Mutating a minibinder against a Flavobacteriaceae SCP domain-containing protein

The target is an SCP domain-containing protein from Flavobacteriaceae.

Target sequence: MLFALLASFSLLISCSSDTESIEDIANIETPKSYSHDAVELELLDLVNAYRVENGLNPLDIIEHISYKSEEHNEYMISTGTPNHDGFEQRKLNLEQVLNATRVGENVAYGYLNPQSVLNNWKISEGHKANLEGNYTHFGVSIRMNSEGKRYYTNIFIKK

Starting binder sequence: MSEKNKELAIEIMRDLIQGNPENLAKFLDEMFKDPKEREKILSENPEIKKAYEESEKLIKKKKQ

In silico complex, binder last:
């Protein structure tokens, strides 16, 4: 136990630029877990089916990405408007926590089912660019407001 | 708009009719900005036309 802490601490000590890196490492969040429900898994499957149909690699799920997607859904629910507010902060988190080198984000509001969400993203150039983007991993969260209307956040990264 | 994308937009509107009918008119107006194109879509899709007119009534009702 103490030897494992010293090994981690010696990693922090071993680099000359590490005063800033040591502080960054000490502040680095660990990846969070997330439990997907059936509707979220359906959307993840639909996005991957779309990618494979278009000759692209399927994406692997990382739960931390879905956790960040949930945070953004709760923000959008609190403001009552779909948006990308805070995207730079989410991107920074994914770069730091997951070593992401590329981050994209699609949102949607008010659709009854995941297929309609995918169809809406397919007909919008900006959203379609994310669906077809050069990524390796993704995540999804779907949350409802008090009126039962769904907010969708789908985040893509390249690791 | 391509024919493929028109088909997708029609499917989206069918979801909106069932789950979010009050926003159907907004979606259609944003997606089909040309009034002639909008009129053609509505004439070709009577179920959507009926729901569009009801969506417009709901918007006017809320403004009262």
């Amino acid at each position: 136990m103490l030897f494992a802490l010293l090994a981690s601490f010696s990693l922090l000590i071993s680099c000359s630029s590490d005063t800033e890196s040591i502080e960054d490492i000490a502040n680095i969040e660990t990846p969070k877990s997330y439990s997907h429900d059936a509707v979220e898994l359906e959307l993840l499957d639909l996005v991957n089916a779309y990618r494979v149909e278009n000759g692209l690699n399927p994406l692997d799920i990382i739960e931390h990405i879905s956790y960040k997607s949930e945070e953004h859904n709760e923000y959008m629910i609190s403001t009552g408007t779909p948006n990308h507010d805070g995207f730079e902060q989410r991107k920074l988190n994914l770069e730091q926590v997951l070593n992401a080198t590329r981050v994209g984000e699609n949102v949607a509001y008010g659709y009854l089912n995941p297929q309609s969400v995918l169809n809406n993203w397919k007909i919008s150039e900006g959203h379609k660019a994310n669906l077809e983007g050069n990524y390796t991993h993704f995540g999804v969260s779907i949350r409802m407001n008090s009126e039962g209307k769904r907010y969708y956040t789908n985040i893509f990264i390249k690791k | 708009m391509s024919e493929k994308n028109k088909e997708l937009a029609i499917e989206i509107m069918r979801d909106l009719i069932q789950g979010n009918p009050e926003n159907l008119a907004k979606f259609l107006d944003e997606m089909f900005k040309d009034p002639k194109e909008r009129e053609k879509i509505l004439s070709e899709n009577p179920e959507i036309k009926k729901a569009y007119e009801e969506s417009e009534k709901l918007i006017k009702k809320k403004k009262q």

All structures and binding outcomes here are computed predictions, not measurements.

Q: Does mutating the binder from N to D at position 5, G to S at position 19 and N to S at position 20 improve predicted binding?

A: No, it is a regression from the starting design, which remains the reference. D5 keeps touching target I123, and S19, ending the first helix, gains target G110, Y111 and L112. However, loop residue S20 loses target K149, and binder D15 loses its hydrogen bonds to target N113 and its packing against Y111. These trades identify no single cause.

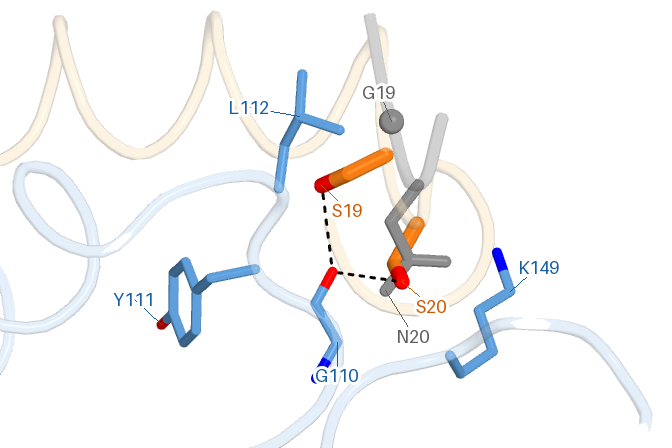
G to S at position 19 and N to S at position 20 near target G110, Y111, L112 and K149, with old side chains gray, new ones orange and target residues blue. The close-ups each come from a single predicted structure, whose polar contacts are dashed; the text goes by what most predictions agree on, which may be fewer bonds.

Q: Is the variant with N to W at position 5, F to L at position 27 and M to Y at position 31 predicted to bind more strongly?

A: No, it appears to bind far more weakly, with no reliable placement. All three original residues lie by target I123, which two new aromatic rings may crowd.

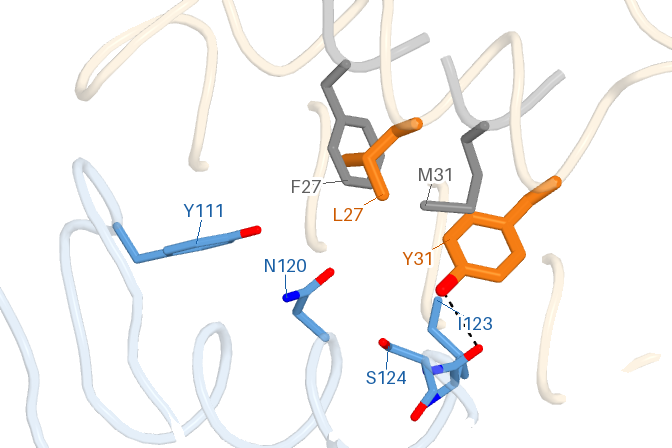
M to Y at position 31 and F to L at position 27 near target Y111, N120, I123 and S124.

Q: How does the variant with Q to M at position 18 and F to Y at position 27 bind compared with the reference?

A: It is predicted to bind much more weakly, and its position is uncertain. Q18 only brushes target L112, as F27 does target Y111, N120 and I123, so the old contacts do not explain the drop.

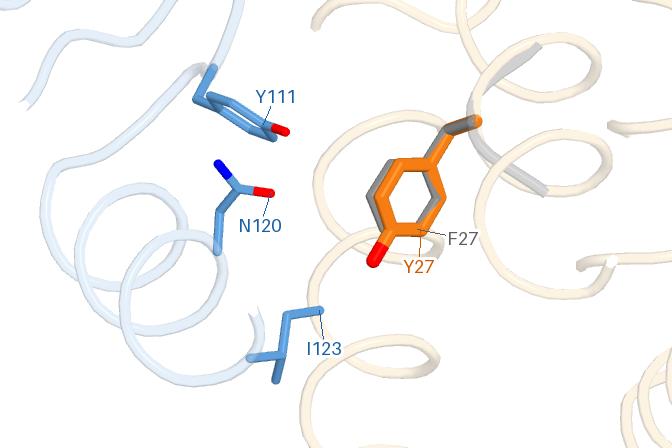
F to Y at position 27, overlaid on the earlier pose beside target Y111, N120 and I123.

Q: Following N to Y at position 5, I to L at position 12 and E to D at position 22, how does the binder compare with the reference?

A: Its modelled binding is far worse, without a settled pose. N5 meets target I123, and I12 nestles among target Y111, N119, N120 and I123, where leucine's different branching may fit poorly. Shortening E22 could also strain its salt bridge to target K149.

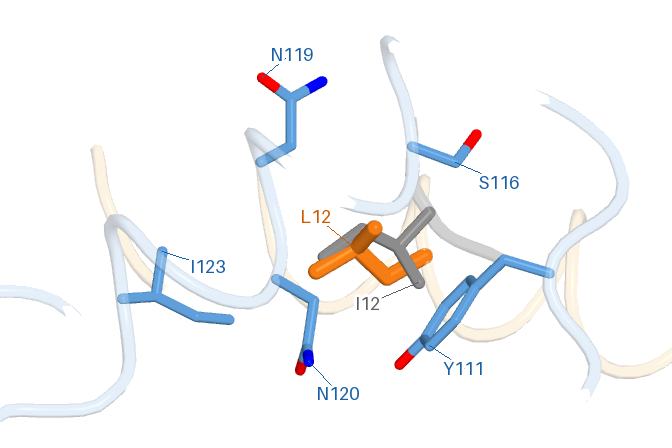
I to L at position 12 among target Y111, S116, N119, N120 and I123.

Q: What is the net effect of G to Q at position 19 and E to Y at position 22?

A: A large predicted loss in binding, leaving no dependable complex. The reference holds target K149 through the G19 backbone and the E22 charge, and neutral tyrosine cannot replace that salt bridge.

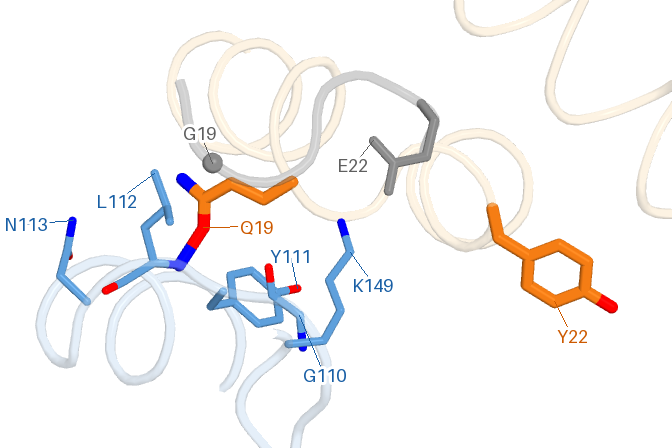
G to Q at position 19 and E to Y at position 22 near target G110, Y111, L112 and K149.

Q: Do N to W at position 5, E to P at position 11 and L to F at position 16 improve binding?

A: No, a severe regression is predicted, with the docking unresolved. E11 only grazes the target, but proline may disrupt the helix that presents N5 to target I123 and L16 to target Y111.

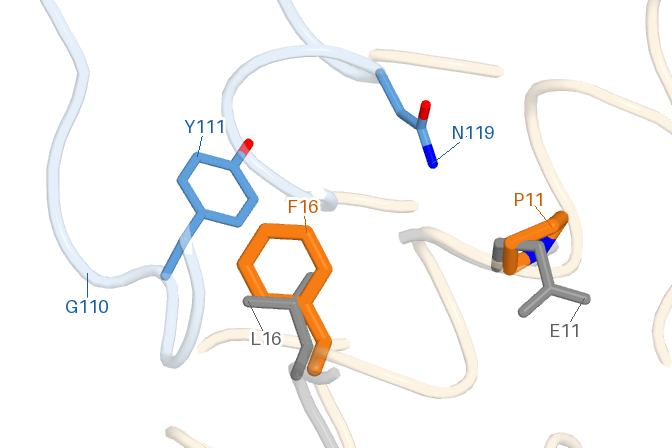
L to F at position 16 and E to P at position 11, overlaid on the earlier pose beside target G110, Y111 and N119.

Q: Is the variant with A to M at position 9 and F to N at position 27 predicted to bind more strongly?

A: No, it appears far weaker and cannot be placed reliably. A9 and F27 both skim target I123. Replacing a ring with a small polar group, or enlarging alanine, might disturb packing between the binder's helices.

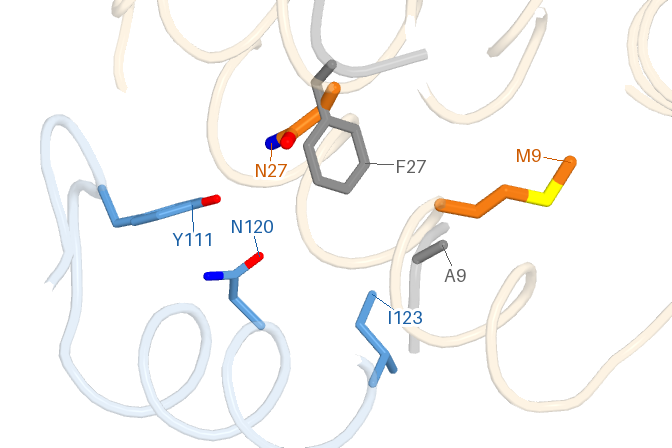
F to N at position 27 and A to M at position 9, overlaid on the earlier pose beside target Y111, N120 and I123.

Q: How does the variant with I to V at position 12, N to S at position 20 and L to I at position 24 compare with the reference?

A: It is predicted to bind more tightly and becomes the reference. The smaller V12 retains target Y111, N119 and N120 but releases I123. S20 keeps the hydrogen bond to the target G110 backbone while losing K149, and position 24 makes no lasting contact. A subtly better fit is possible, but the contacts do not explain the gain.

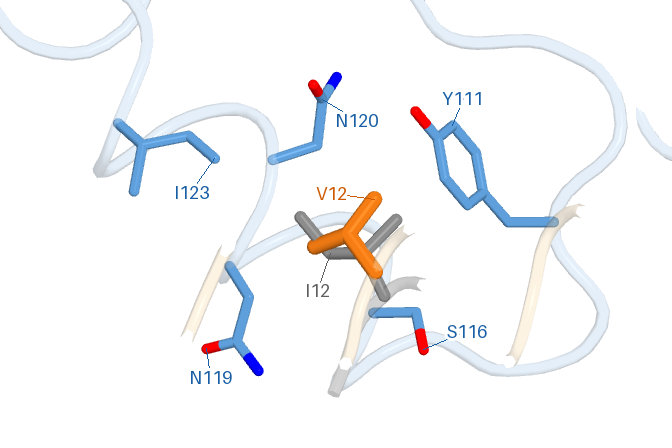
I to V at position 12 among target Y111, S116, N119, N120 and I123.

Q: Following N to E at position 5, L to V at position 8 and D to Q at position 15, how does the binder fare?

A: It is expected to bind far worse, and no clear pose emerges. N5 and L8 rest against target I123, which valine may struggle to reach. D15 hydrogen-bonds to target N113, S116 and the L112 backbone, an arrangement that longer, neutral glutamine may not reproduce.

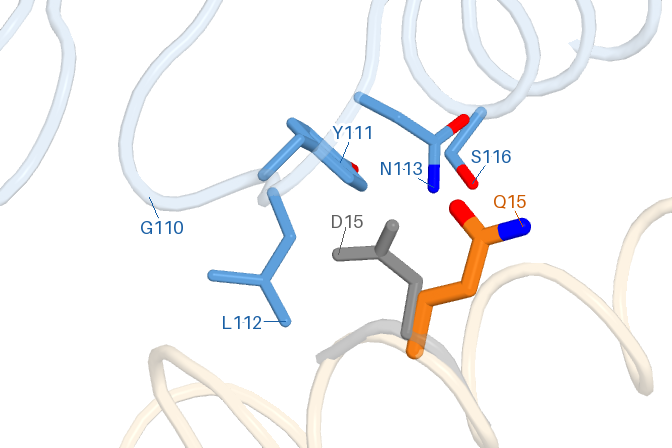
D to Q at position 15, overlaid on the earlier pose beside target Y111, L112, N113 and S116.

Q: What is the net effect of F to Y at position 27 and M to K at position 31?

A: A large loss in computed binding, with no trustworthy placement. In the second helix, F27 makes only glancing contact, while M31 lies against target I123 and S124. Lysine's charge may be unwelcome beside that isoleucine.

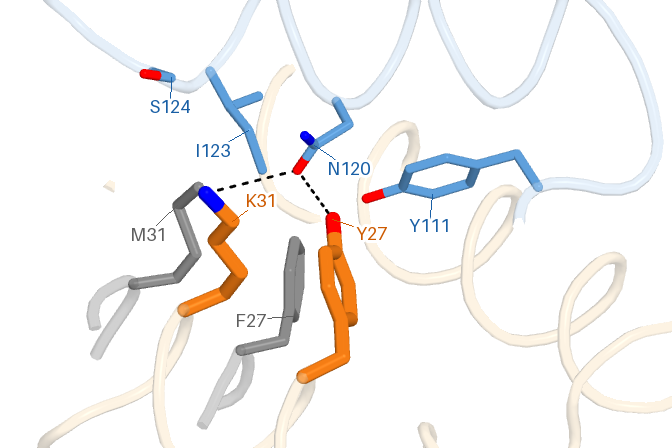
M to K at position 31 and F to Y at position 27 near target Y111, N120, I123 and S124.

Q: Do D to L at position 15, S to M at position 20 and M to Y at position 31 represent an improvement?

A: No, predicted binding regresses sharply and the pose is undetermined. Neither L15 nor M20 can replace the polar side chains bonding to the target's G110 to S116 stretch. Y31 also brings a rigid ring to where methionine meets target I123.

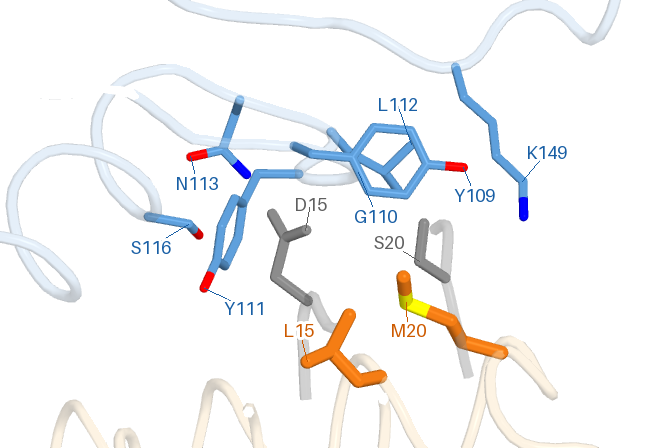
D to L at position 15 and S to M at position 20, overlaid on the earlier pose beside target G110, L112, N113 and S116.

Q: Is the variant with D to A at position 15 and E to Y at position 22 predicted to bind more strongly?

A: No, it appears to bind more weakly and in a different pose, with A15 on target T30 and Y22 on target N99. The D15 hydrogen bonds and the E22 salt bridge to target K149 are gone, suggesting that these acids help locate the binder.

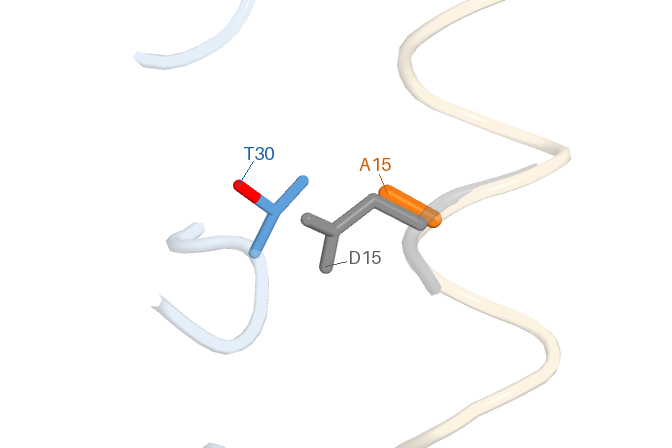
D to A at position 15 near target T30, with the old binder overlaid on the new pose.

Q: How does the variant with L to Y at position 16 and G to V at position 19 bind compared with the reference?

A: It is predicted to bind far more weakly, with no convincing arrangement. L16 leans on target Y111, and G19 sits lightly by target G110, L112 and K149. Extra bulk may push the helix off this loop.

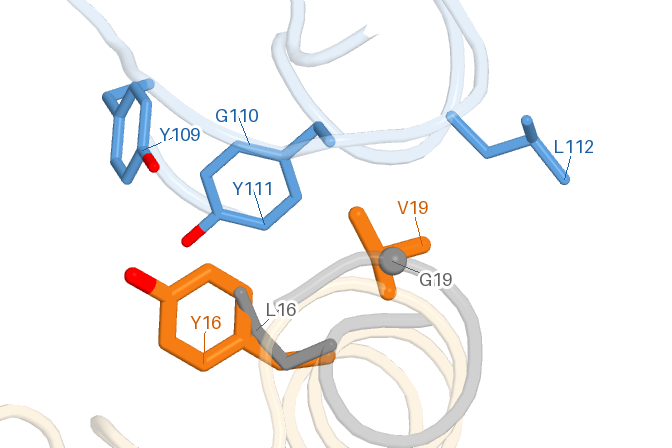
G to V at position 19 and L to Y at position 16 near target Y109, G110, Y111 and L112.

Q: Following L to S at position 8 and S to N at position 20, how does the binder compare?

A: Its computed binding is much worse and its placement unclear. The starting design accommodates N20, so the likelier cause is losing L8's nonpolar packing against target N119 and I123.

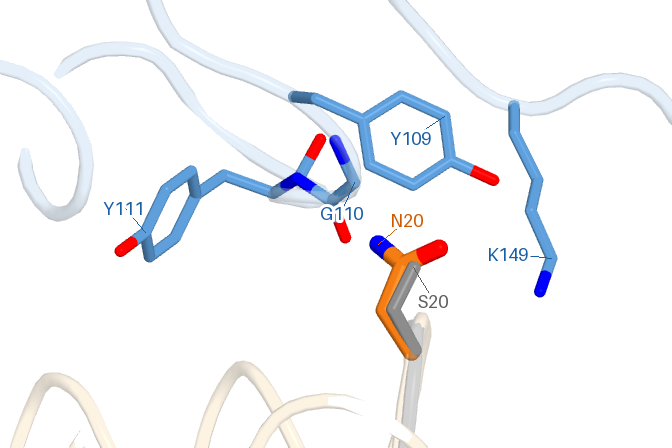
S to N at position 20, overlaid on the earlier pose beside target Y109, G110, Y111 and K149.

Q: What is the net effect of D to A at position 29 and K to E at position 61?

A: A net gain in predicted binding, and both mutations join the reference. Neither site, in the second and fourth helices respectively, steadily touches the target before or after. Contacts offer no explanation, though alanine may stabilize its helix.

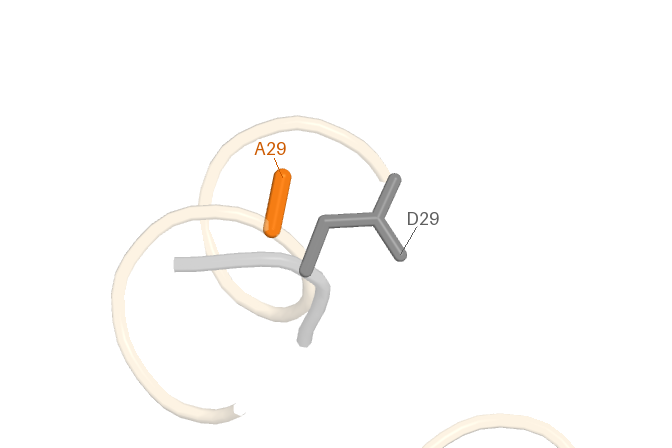
D to A at position 29, with no target residue close enough to draw.

Q: Do V to Y at position 12, L to V at position 16 and E to Y at position 22 improve binding?

A: No, the prediction is a steep regression without a defined pose. Y12 may overfill valine's space among target Y111, N119 and N120, V16 may fall short of target Y111, and Y22 forfeits the salt bridge.

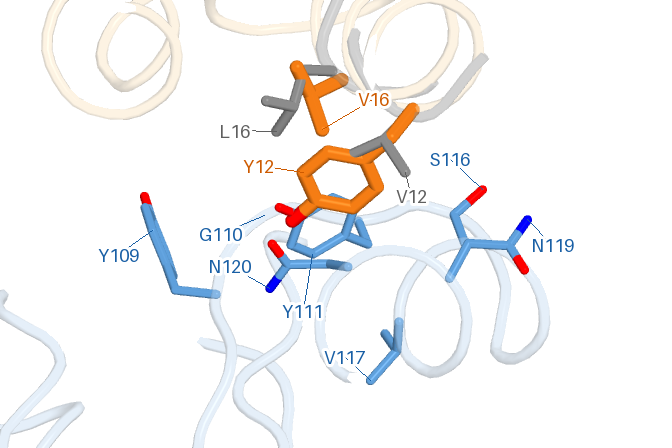
V to Y at position 12 and L to V at position 16, overlaid on the earlier pose beside target Y111, N119 and N120.

Q: Is the variant with A to I at position 9 and Q to W at position 18 predicted to bind more strongly?

A: No, it appears much weaker, with uncertain docking. A9 lies at the edge of target I123, and Q18 now rests on target L112. Either site may lack room for a bulkier residue.

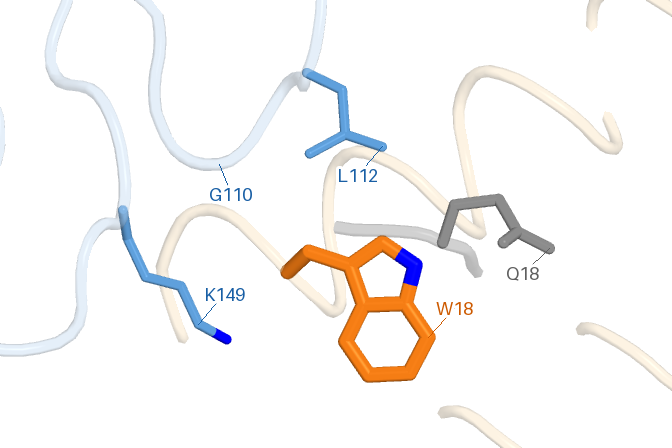
Q to W at position 18, overlaid on the earlier pose beside target G110, L112 and K149.

Q: How does the variant with L to S at position 8, D to L at position 15 and F to Y at position 27 compare with the reference?

A: It is expected to bind far more weakly and finds no reliable position. Losing L8's packing on target N119 and I123 along with D15's hydrogen bonds could account for this. The effect at lightly contacting position 27 cannot be separated.

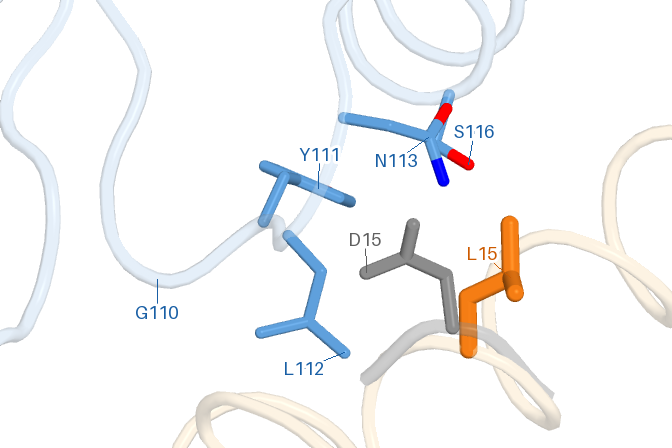
D to L at position 15, overlaid on the earlier pose beside target Y111, L112, N113 and S116.

Q: Following N to D at position 5, G to S at position 19 and F to Y at position 27, how does the binder compare?

A: It is predicted to bind far better and becomes the reference. D5 stays on target I123. S19 keeps its backbone bond to target K149, packs against target L112 and adds hydrogen bonds to the G110 and L112 backbones. Where F27 only brushes the target, Y27 packs against Y111 and N120 and hydrogen-bonds to N120, presumably through its hydroxyl. These gains seem to outweigh D15 losing its packing on target Y111 and its bonds to L112 and N113. Each mutation also occurs in a losing variant, so context matters and none earns sole credit.

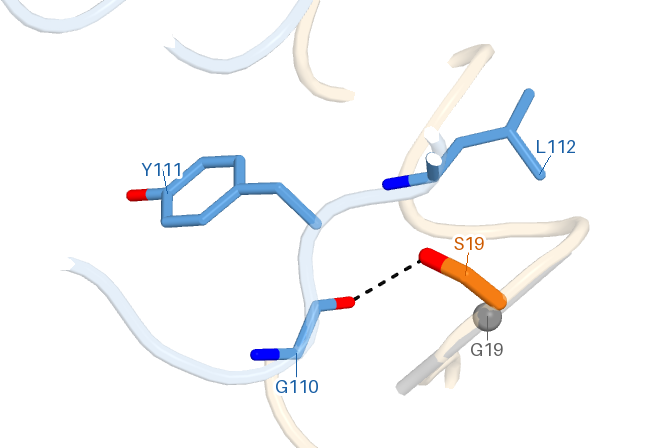
G to S at position 19 near target G110, Y111 and L112.

This last variant is the best overall, with predicted binding far better than the start: MSEKDKELAIEVMRDLIQSSPENIAKYLAEMFKDPKEREKILSENPEIKKAYEESEKLIKEKKQ

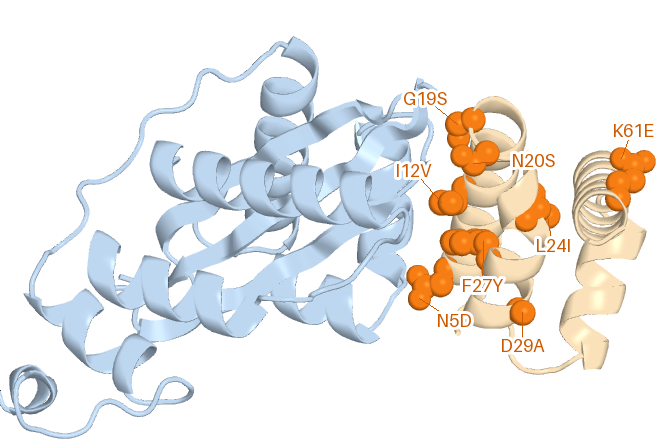
The final complex, with the target pale blue, the binder pale orange and side chains that differ from the start as orange spheres.

The predictions favor a binder that covers target Y111 and the helix bearing N119, N120 and I123 with moderately sized nonpolar side chains: L8, V12, L16 and M31. Binder D5 adds contact with target I123, and Y27 supplies both a ring and a hydrogen bond at target N120. Along the target's G110 to L112 loop, they favor small hydrogen-bonding residues at binder positions 19 and 20, with Q18 against L112. Acids suit position 15, facing target S116, and position 22, paired with target K149.

The predictions disfavor variants that remove those acids, shrink L8, put proline in the first helix, place a charge or ring at position 31, or add much bulk at positions 9, 12, 16, 18 or 19. Because every variant combines mutations, these preferences remain inferences at any single position.